Antibody Fv variants against a Saccharomycetales inhibitor I9 domain-containing protein

Target, an inhibitor I9 domain-containing protein: MAGKSFIVTLKESAPDAQVAQFKRSINELGGAITHEFSLIKGYTVKLPEELHINKLKEGFNPIIANVEEDKEVHTQN

Starting Fv, with heavy (HC) and light (LC) chains each numbered sequentially: VH: QITLKESGPTLVKPTQTLTLTCTFSGFSLVVPVLAISWIRQPPGKALEWLASINGEDDKSYNPSLKSRLTVTKDTSKNQVVLTMTNMDPVDTATYYCARELFKELDYWGQGTLVTVSS VL: DIQMTQSPSSLSTSVGDRVTITCRASQDVSNKLAWYQQKPGKAPKLLIYDAAILRSGVASRFSGSGSGTDFTFTISSLQPEDVATYFCQQDYSRPFTFGQGTKLEIK

Computed backbone of the complex, before any changes:
């Protein structure tokens, strides 16, 4: 239950094989891809508690464009 | 649940070849960021890394022992096999397999003591 | 190979005391340094990785610091269950290499 979600954007130049490897790796590490964005190589990724997002960023650095925590957005005046 | 268990002979004679099998569960060895490492620990001494094999079948070996080591995997059985040739009494140690995630050894088997004596 | 040297080799102290163990690498390993706890007859248990990141489920009294060649492992308040041997390990480059260990006992 204690997993966190992140929005991971891959570089548009990332080869399709490396994109597939990224997605497969998330699943094999006990995470899940809960949403795949239609216009970019972007994914909402739920990670297990023991997998720190910085390890993912470091391990897939060549193809990652951006990572941000998936938080509910709310507006103040 | 992630588990690993070493199996193989506990007594080996000098010059014989040791074959150890790591059987694991809770993950599949099919991506390059995951590997199985073999590590040994002589009684009362420091750990020594031996070899690794990842999900893309990339292998690495400790250079001091490379001529004696072979590591292979059977992905369908969730097994990794270590072979070490020309065993000697100085090779007496507890042998561990461990999961390597992004080079971190995060889950270890219980280990198996291998004694090399005539 | 990168050599890892731990200090001290053994330590005897009291419950509640602060424990400090150091590890020095023979060359720069950046922050790629892990700390393990090993109890007699058991496999090592990973406590800390990347020098200072506590593994999920590990007690907060354990901590690590350092980068480059000099690293420190600390138990802020020693508990009876912390009796073990502690090892550092670099994962900067293969072969991965381990310190010789520090045996921690309670007086």
């Amino acid at each position: 239950m204690a997993g966190k979600s992140f929005i991971v954007t891959l570089k548009e130049s990332a080869p399709d094989a490396q994109v597939a490897q990224f997605k497969r790796s998330i699943n094999e590490l006990g995470g899940a891809i809960t949403h795949e964005f239609s216009l970019i190589k972007g994914y909402t990724v739920k990670l297990p508690e023991e997998l720190h997002i910085n390890k993912l960023k470091e391990g897939f650095n060549p193809i990652i464009a951006n990572v941000e925590e998936d938080k509910e957005v709310h507006t103040q005046n | 649940q992630i588990t690993l268990k070493e199996s193989g002979p506990t007594l080996v004679k000098p010059t014989q070849t040791l074959t150890l099998t790591c059987t694991f569960s809770g993950f599949s060895l099919v991506v390059p960021v995951l590997a199985i490492s073999w590590i040994r620990q002589p009684p009362g001494k420091a750990l020594e890394w031996l070899a690794s094999i990842n999900g893309e079948d990339d292998k690495s070996y400790n250079p001091s022992l490379k001529s004696r080591l072979t590591v292979t995997k059977d992905t369908s059985k969730n097994q990794v096999v270590l072979t070490m040739t020309n065993m000697d009494p100085v090779d007496t140690a507890t042998y561990y397999c461990a999961r390597e995630l992004f080079k971190e050894l995060d889950y270890w088997g219980q280990g198996t003591l291998v004694t090399v004596s005539s | 190979d990168i050599q890892m040297t731990q200090s001290p080799s053994s330590l005897s102290t009291s419950v509640g005391d602060r424990v400090t163990i150091t590890c020095r690498a023979s060359q720069d390993v950046s922050n790629k340094l892990a700390w393990y706890q090993q109890k007699p007859g058991k496999a090592p248990k990973l406590l800390i990785y990347d020098a200072a990141i506590l593994r999920s489920g590990v007690a907060s009294r354990f901590s690590g610091s350092g980068s480059g060649t000099d690293f420190t492992f600390t138990i802020s308040s020693l508990q009876p269950e912390d009796v073990a041997t502690y090892f550092c390990q670099q994962d900067y480059s293969r072969p991965f290499t381990f310190g010789q260990g520090t045996k921690l006992e309670i007086k």

All structures and outcomes here are computed predictions, and none has been tested by experiment.

(1) HC p.Val31Thr + p.Val33Leu changed two CDR-H1 residues. Val31 had rested against target Arg24, Ser25 and Glu28, and Val33 against target Phe60. Predicted affinity improved, and this variant became the working design. The pose shifted: Thr31 added hydrogen bonds to target Ser25 and Glu28, Leu33 met target Leu56, and HC Phe102 left target Leu29, Leu56 and Phe60. Either the hydroxyl or the longer aliphatic side chain could have helped.

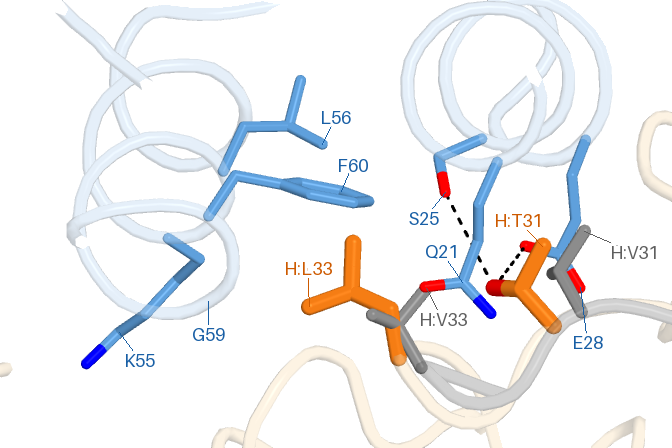
HC p.Val31Thr + p.Val33Leu, with old side chains gray, new ones orange, and target residues including Ser25, Glu28, Leu56 and Phe60 blue. Each close-up shows one of several predicted models, with close polar atoms joined by dashes; the description keeps to bonds found in a majority of the models.

(2) LC p.Tyr49Val replaced a framework tyrosine that lay against target Leu51 and hydrogen-bonded to target Asn54. The modelled interface was plausibly far less stable, and the substitution was dropped. No reliable pose emerged. Valine probably lacked the reach to cover Leu51, and it had no hydroxyl to offer Asn54.

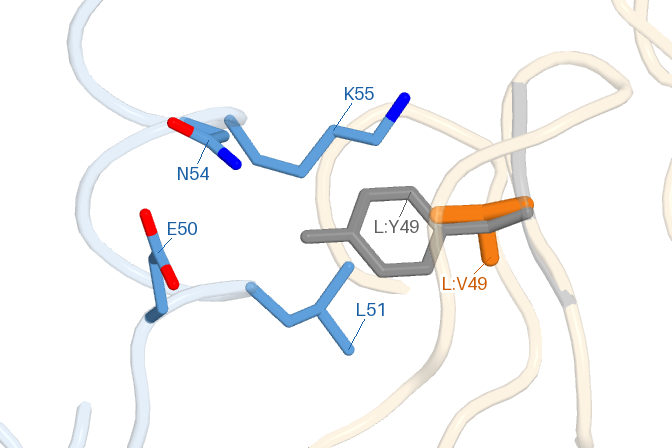
LC p.Tyr49Val laid onto the working design's pose, near target Leu51 and Asn54.

(3) HC p.Glu104Trp + LC p.Asp50Tyr put aromatics in place of two carboxylates, both salt-bridged to target Lys55. Set against the working design, the variant was predicted to be a much weaker binder and was discarded. It could not be placed with confidence. Loss of charge pairing at Lys55 was a likely cause, as was added bulk, but the substitutions were not tested separately.

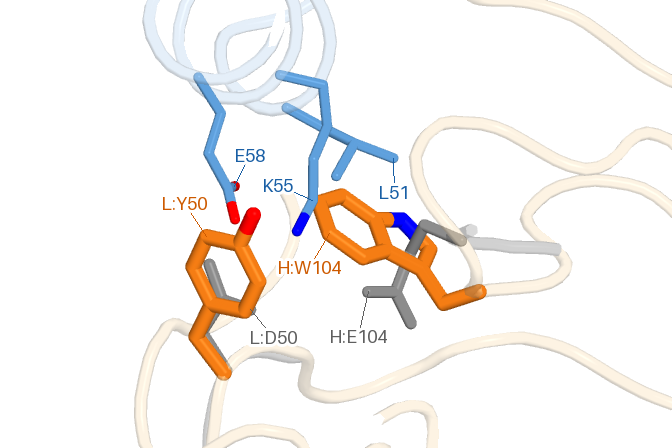
HC p.Glu104Trp + LC p.Asp50Tyr laid onto the working design's pose, near target Lys55 and Glu58.

(4) LC p.Arg55Tyr replaced a CDR-L2 arginine that formed a salt bridge with target Glu49. Following this substitution, predicted binding was greatly reduced, so arginine stayed. The variant's pose was uncertain. A neutral ring presumably could not replace the attraction to Glu49.

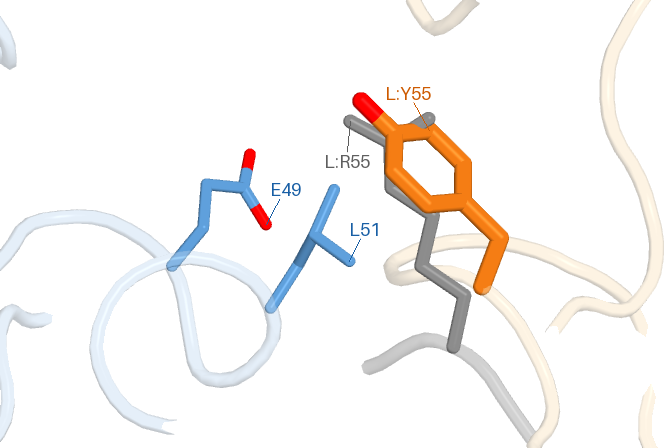
LC p.Arg55Tyr with target Glu49 and Leu51.

(5) HC p.Leu101Val shortened a CDR-H3 side chain that touched target Leu29, His52 and Lys55. The prediction: a better binder, which became the working design. Val101 kept Leu29 and Lys55 but no longer touched His52, while HC Leu33 gained contact with target Ser25 and Leu29. Hydrogen bonds from HC Ser28 to target Glu28 and HC Tyr107 to target Glu49 were lost. The smaller residue may have let the heavy-chain loops settle more snugly around Leu29.

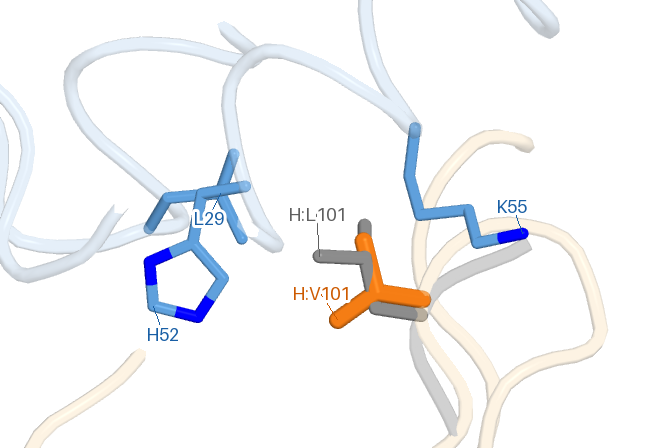
HC p.Leu101Val with target Leu29, His52 and Lys55.

(6) HC p.Thr31Val restored the starting residue where threonine had touched target Gln21 and Arg24 and hydrogen-bonded to target Ser25 and Glu28. Computed affinity improved, and the reversion was carried forward alongside HC Leu33 and Val101. Val31 lay against Arg24, Ser25 and Glu28, and a backbone hydrogen bond with Glu28 passed from HC Val30 to HC Ser28. Threonine's hydrogen bonds may not have repaid the cost of taking its hydroxyl out of water. This suggested that Leu33 had supplied the gain in variant 1, although the background had since changed.

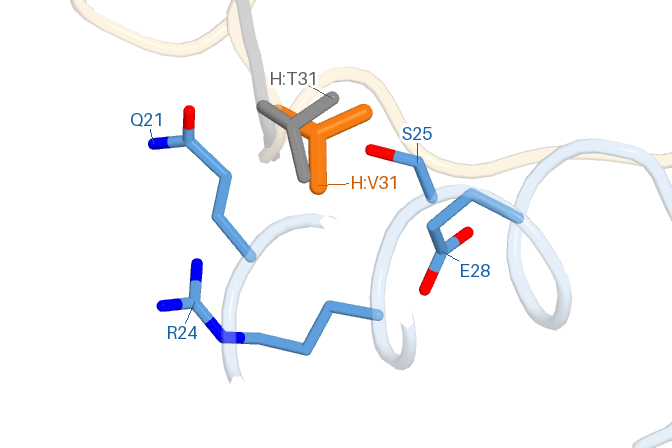
HC p.Thr31Val with target Gln21, Arg24, Ser25 and Glu28.

(7) HC p.Phe27Tyr + LC p.Ser56Ala altered two peripheral residues: Phe27 grazed target Glu28, and Ser56 grazed target Glu49 and Glu50. The resulting interface was predicted to be far less stable, and neither substitution was kept. No dependable pose was found. Such light contacts did not explain so large a loss.

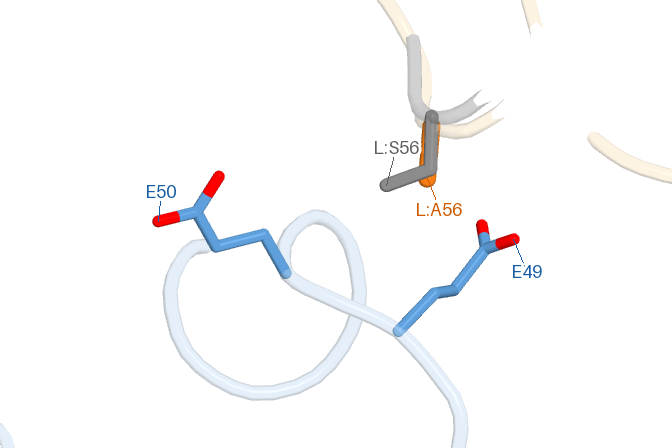
LC p.Ser56Ala laid onto the working design's pose, near target Glu49 and Glu50.

(8) HC p.Phe102Leu + LC p.Arg55Tyr replaced the ring lying on target Lys55, Glu58 and Gly59 and the arginine paired with target Glu49. Compared with the working design, this was a weaker predicted binder and was set aside. Leu102 no longer reached Gly59, Tyr55 leaned on target Leu51, and HC Arg99 and Asp106 lost their hydrogen bonds to target His52. Since the LC substitution had done badly alone, the decline could not be pinned on Leu102.

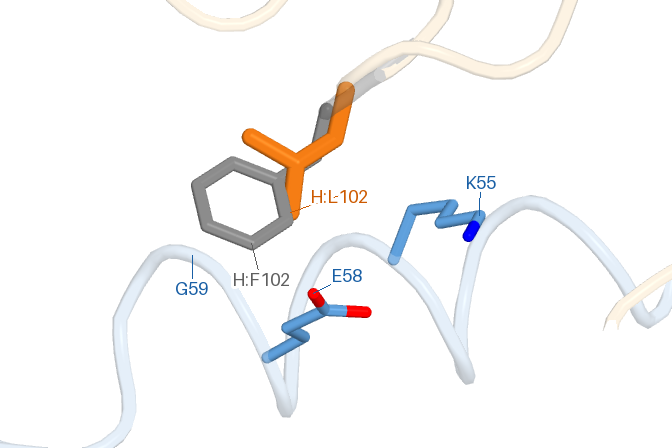
HC p.Phe102Leu with target Lys55, Glu58 and Gly59.

(9) HC p.Leu33Pro + LC p.Arg55Tyr changed the leucine touching target Ser25, Leu29 and Leu56, along with the partner of target Glu49. Modelled binding was sharply reduced, and the working design stood. Pro33 kept Ser25 and Leu29 but fell short of Leu56, and Tyr55 touched target Glu50. The missing salt bridge probably contributed, and proline may also have constrained CDR-H1.

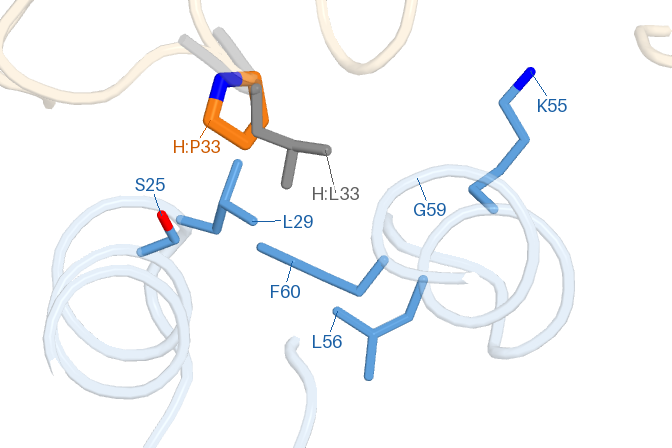
HC p.Leu33Pro with target residues including Ser25, Leu29 and Leu56.

(10) HC p.Ser28Lys placed a long, basic side chain at a position that made a backbone hydrogen bond with target Glu28. The computed result: a much worse binder, which was not retained. Lys28 kept that bond but formed no salt bridge. Farther away, HC Arg99 lost target His52 and HC Val101 lost target Lys55. The local contacts did not account for the decline, which may have reflected the rearrangement around CDR-H3.

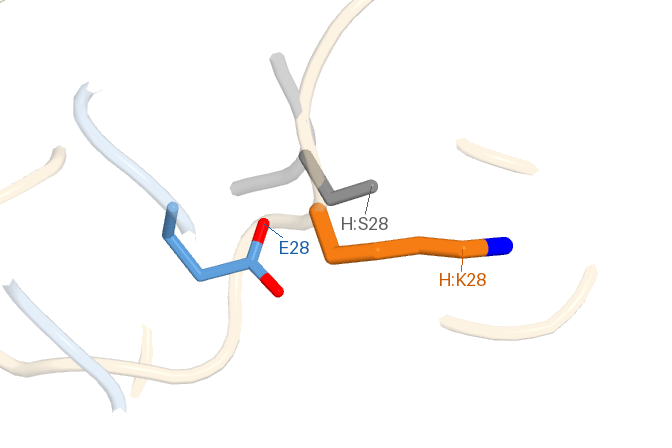
HC p.Ser28Lys with target Glu28.

(11) HC p.Val31Asn introduced an amide where valine sat against target Arg24, Ser25 and Glu28. Predicted affinity declined steeply, and valine remained. Asn31 hydrogen-bonded to Ser25 and Glu28 but gave up the packing against Arg24 and Ser25, and HC Ser28 lost its backbone bond to Glu28. As with threonine, hydrogen bonds seemed to be worth less here than a nonpolar fit against the helix.

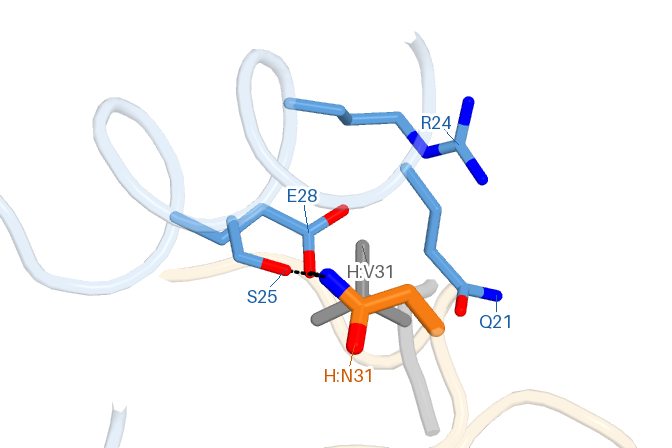
HC p.Val31Asn with target Arg24, Ser25 and Glu28.

(12) HC p.Asp106Thr replaced a CDR-H3 carboxylate hydrogen-bonded to target His52. The modelled interface was plausibly much less stable, and the variant was rejected. Thr106 only brushed target Glu50, while HC Arg99 left His52 for a salt bridge with Glu50. Aspartate may have both engaged the histidine and held the arginine toward it.

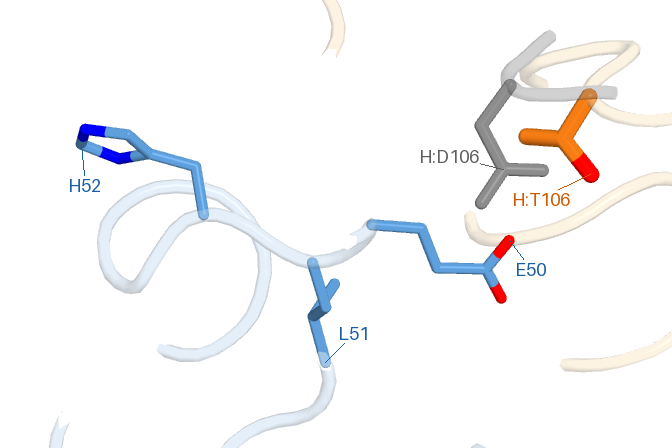
HC p.Asp106Thr with target Glu50, Leu51 and His52.

(13) HC p.Arg99Asp reversed the charge of the other residue hydrogen-bonded to target His52. Against the working design, the variant was expected to bind far more weakly and was dropped. Its placement was unresolved. Aspartate was probably too short to keep the bond, and it added negative charge to an already acidic loop.

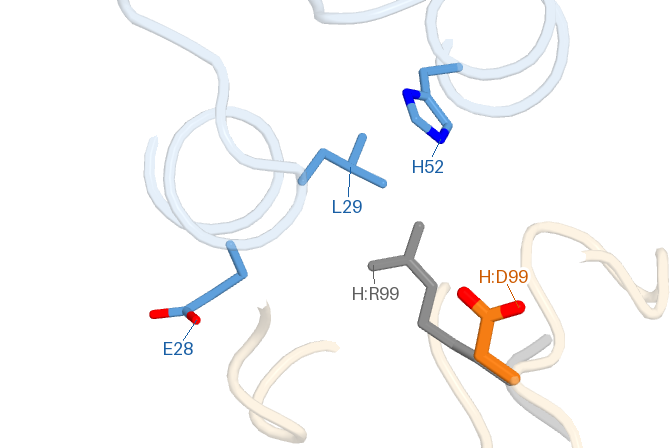
HC p.Arg99Asp laid onto the working design's pose, near target Glu28, Leu29 and His52.

(14) HC p.Arg99Gly removed the same side chain, the partner of target His52, altogether. Predicted binding was greatly reduced, and arginine was retained. Again there was no trustworthy pose. Because a neutral replacement also fared badly, loss of the arginine itself was the simplest explanation for both results.

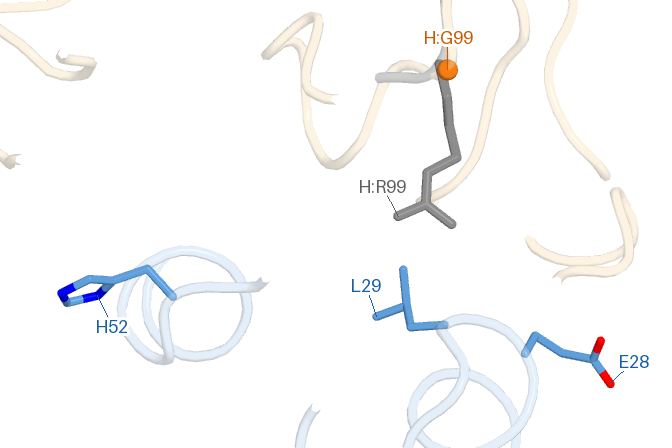
HC p.Arg99Gly with target Glu28, Leu29 and His52.

(15) HC p.Val30Lys + p.Pro32Tyr enlarged two CDR-H1 residues that touched target Glu28 and Gln21, respectively. The prediction: a far worse binder, so neither substitution went forward. Lys30 scarcely reached target Arg24 and Glu28. Tyr32 kept Gln21, met target Phe60 and hydrogen-bonded to the backbone of target Gly59, but HC Leu33 lost target Ser25 and Leu29. The new contacts may have come at the cost of the loop's seating, though neither substitution could be singled out.

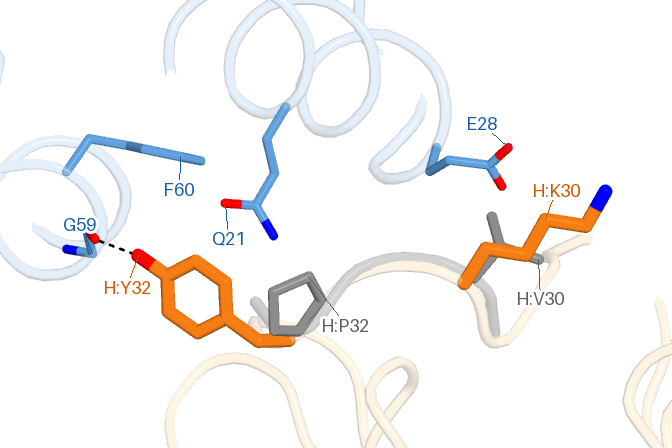
HC p.Val30Lys + p.Pro32Tyr with target Gln21, Glu28, Gly59 and Phe60.

(16) LC p.Arg55Asn exchanged the arginine salt-bridged to target Glu49 for a short, neutral amide. Computed affinity declined sharply, leaving the working design unchanged. Asn55 made only glancing contact with target Glu49 and Leu51. HC Tyr107 gained a hydrogen bond to Glu49, but HC Arg99 and Asp106 both lost theirs to target His52. Together with the tyrosine variants, this suggested a need for arginine's charge and reach.

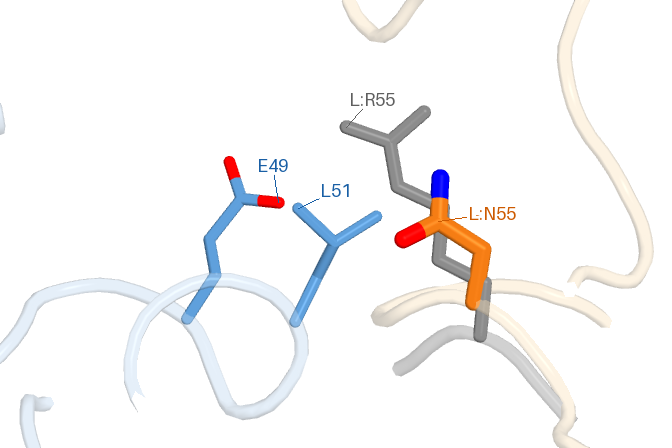
LC p.Arg55Asn with target Glu49 and Leu51.

(17) HC p.Leu34Tyr + LC p.Tyr49Ile changed a leucine touching target Glu28 and a tyrosine lying against target Leu51 and Lys55. That tyrosine also hydrogen-bonded to target Asn54 and the Leu51 backbone. The interface was predicted to be far less stable, and the pair was discarded. No pose could be assigned reliably. Losing the tyrosine's ring and hydroxyl was a likely cause, as in variant 2, but crowding at HC position 34 remained possible.

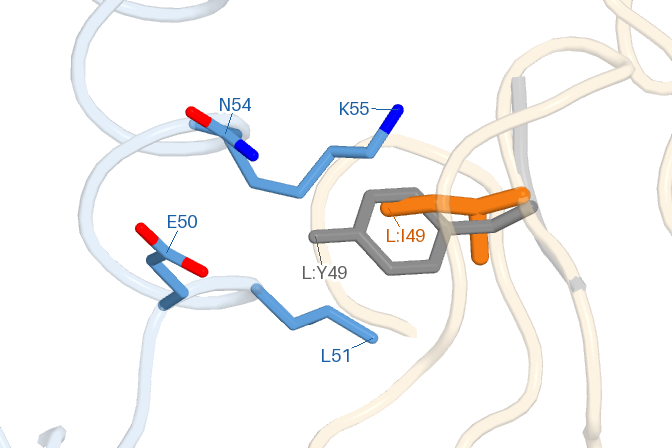
LC p.Tyr49Ile laid onto the working design's pose, near target Leu51, Asn54 and Lys55.

(18) HC p.Ser28His put an imidazole at the position that made a backbone hydrogen bond with target Glu28. Set against the working design, the variant was predicted to be a roughly equivalent binder, and serine was kept. His28 preserved the backbone bond and added packing and further hydrogen bonding with Glu28. These contacts apparently brought little net benefit, though the mostly neutral histidine was tolerated where lysine had not been.

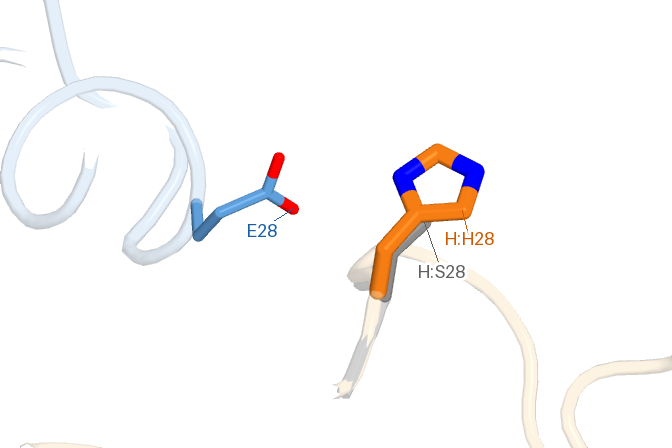
HC p.Ser28His with target Glu28.

The best design overall was variant 6, which differed from the start by HC p.Val33Leu + p.Leu101Val. It was predicted to bind far better than the starting Fv, with a confidently modelled interface.

Final design: VH: QITLKESGPTLVKPTQTLTLTCTFSGFSLVVPLLAISWIRQPPGKALEWLASINGEDDKSYNPSLKSRLTVTKDTSKNQVVLTMTNMDPVDTATYYCAREVFKELDYWGQGTLVTVSS VL: DIQMTQSPSSLSTSVGDRVTITCRASQDVSNKLAWYQQKPGKAPKLLIYDAAILRSGVASRFSGSGSGTDFTFTISSLQPEDVATYFCQQDYSRPFTFGQGTKLEIK

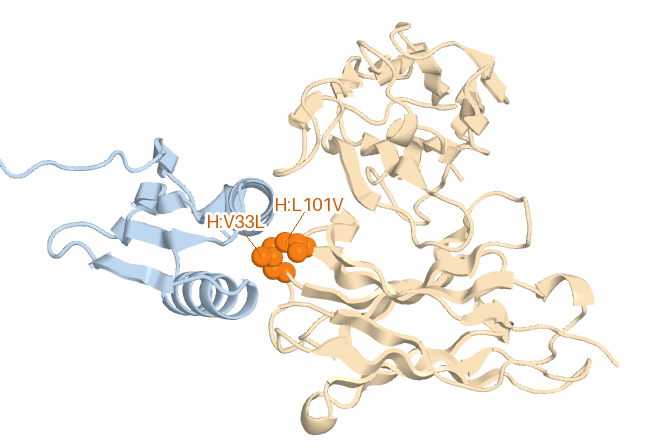
The final complex, with the target pale blue, the Fv pale orange, and HC Leu33 and Val101 as orange spheres.

Along the target helix from Gln21 to Leu29, the predictions favored modestly sized aliphatic side chains: valine at HC 31, leucine at HC 33 reaching across to target Leu56, and valine at HC 101 between target Leu29 and Lys55. HC Phe102 covered target Lys55, Glu58 and Gly59, although its own contribution was never isolated.

From target Glu49 to Glu58, they favored specific polar partners. Single substitutions supported LC Arg55 for target Glu49, HC Arg99 and Asp106 for target His52, and LC Tyr49 for target Leu51 and Asn54. The acids facing target Lys55, HC Glu104 and LC Asp50, were supported only as a pair, and the salt bridge from LC Lys32 to target Glu58 went untested.

The predictions disfavored replacing the tested polar partners, putting polar residues at HC 31 or lysine at HC 28, and combining lysine at HC 30 with tyrosine at HC 32. Added hydrogen bonds alone were a poor guide to better predicted binding.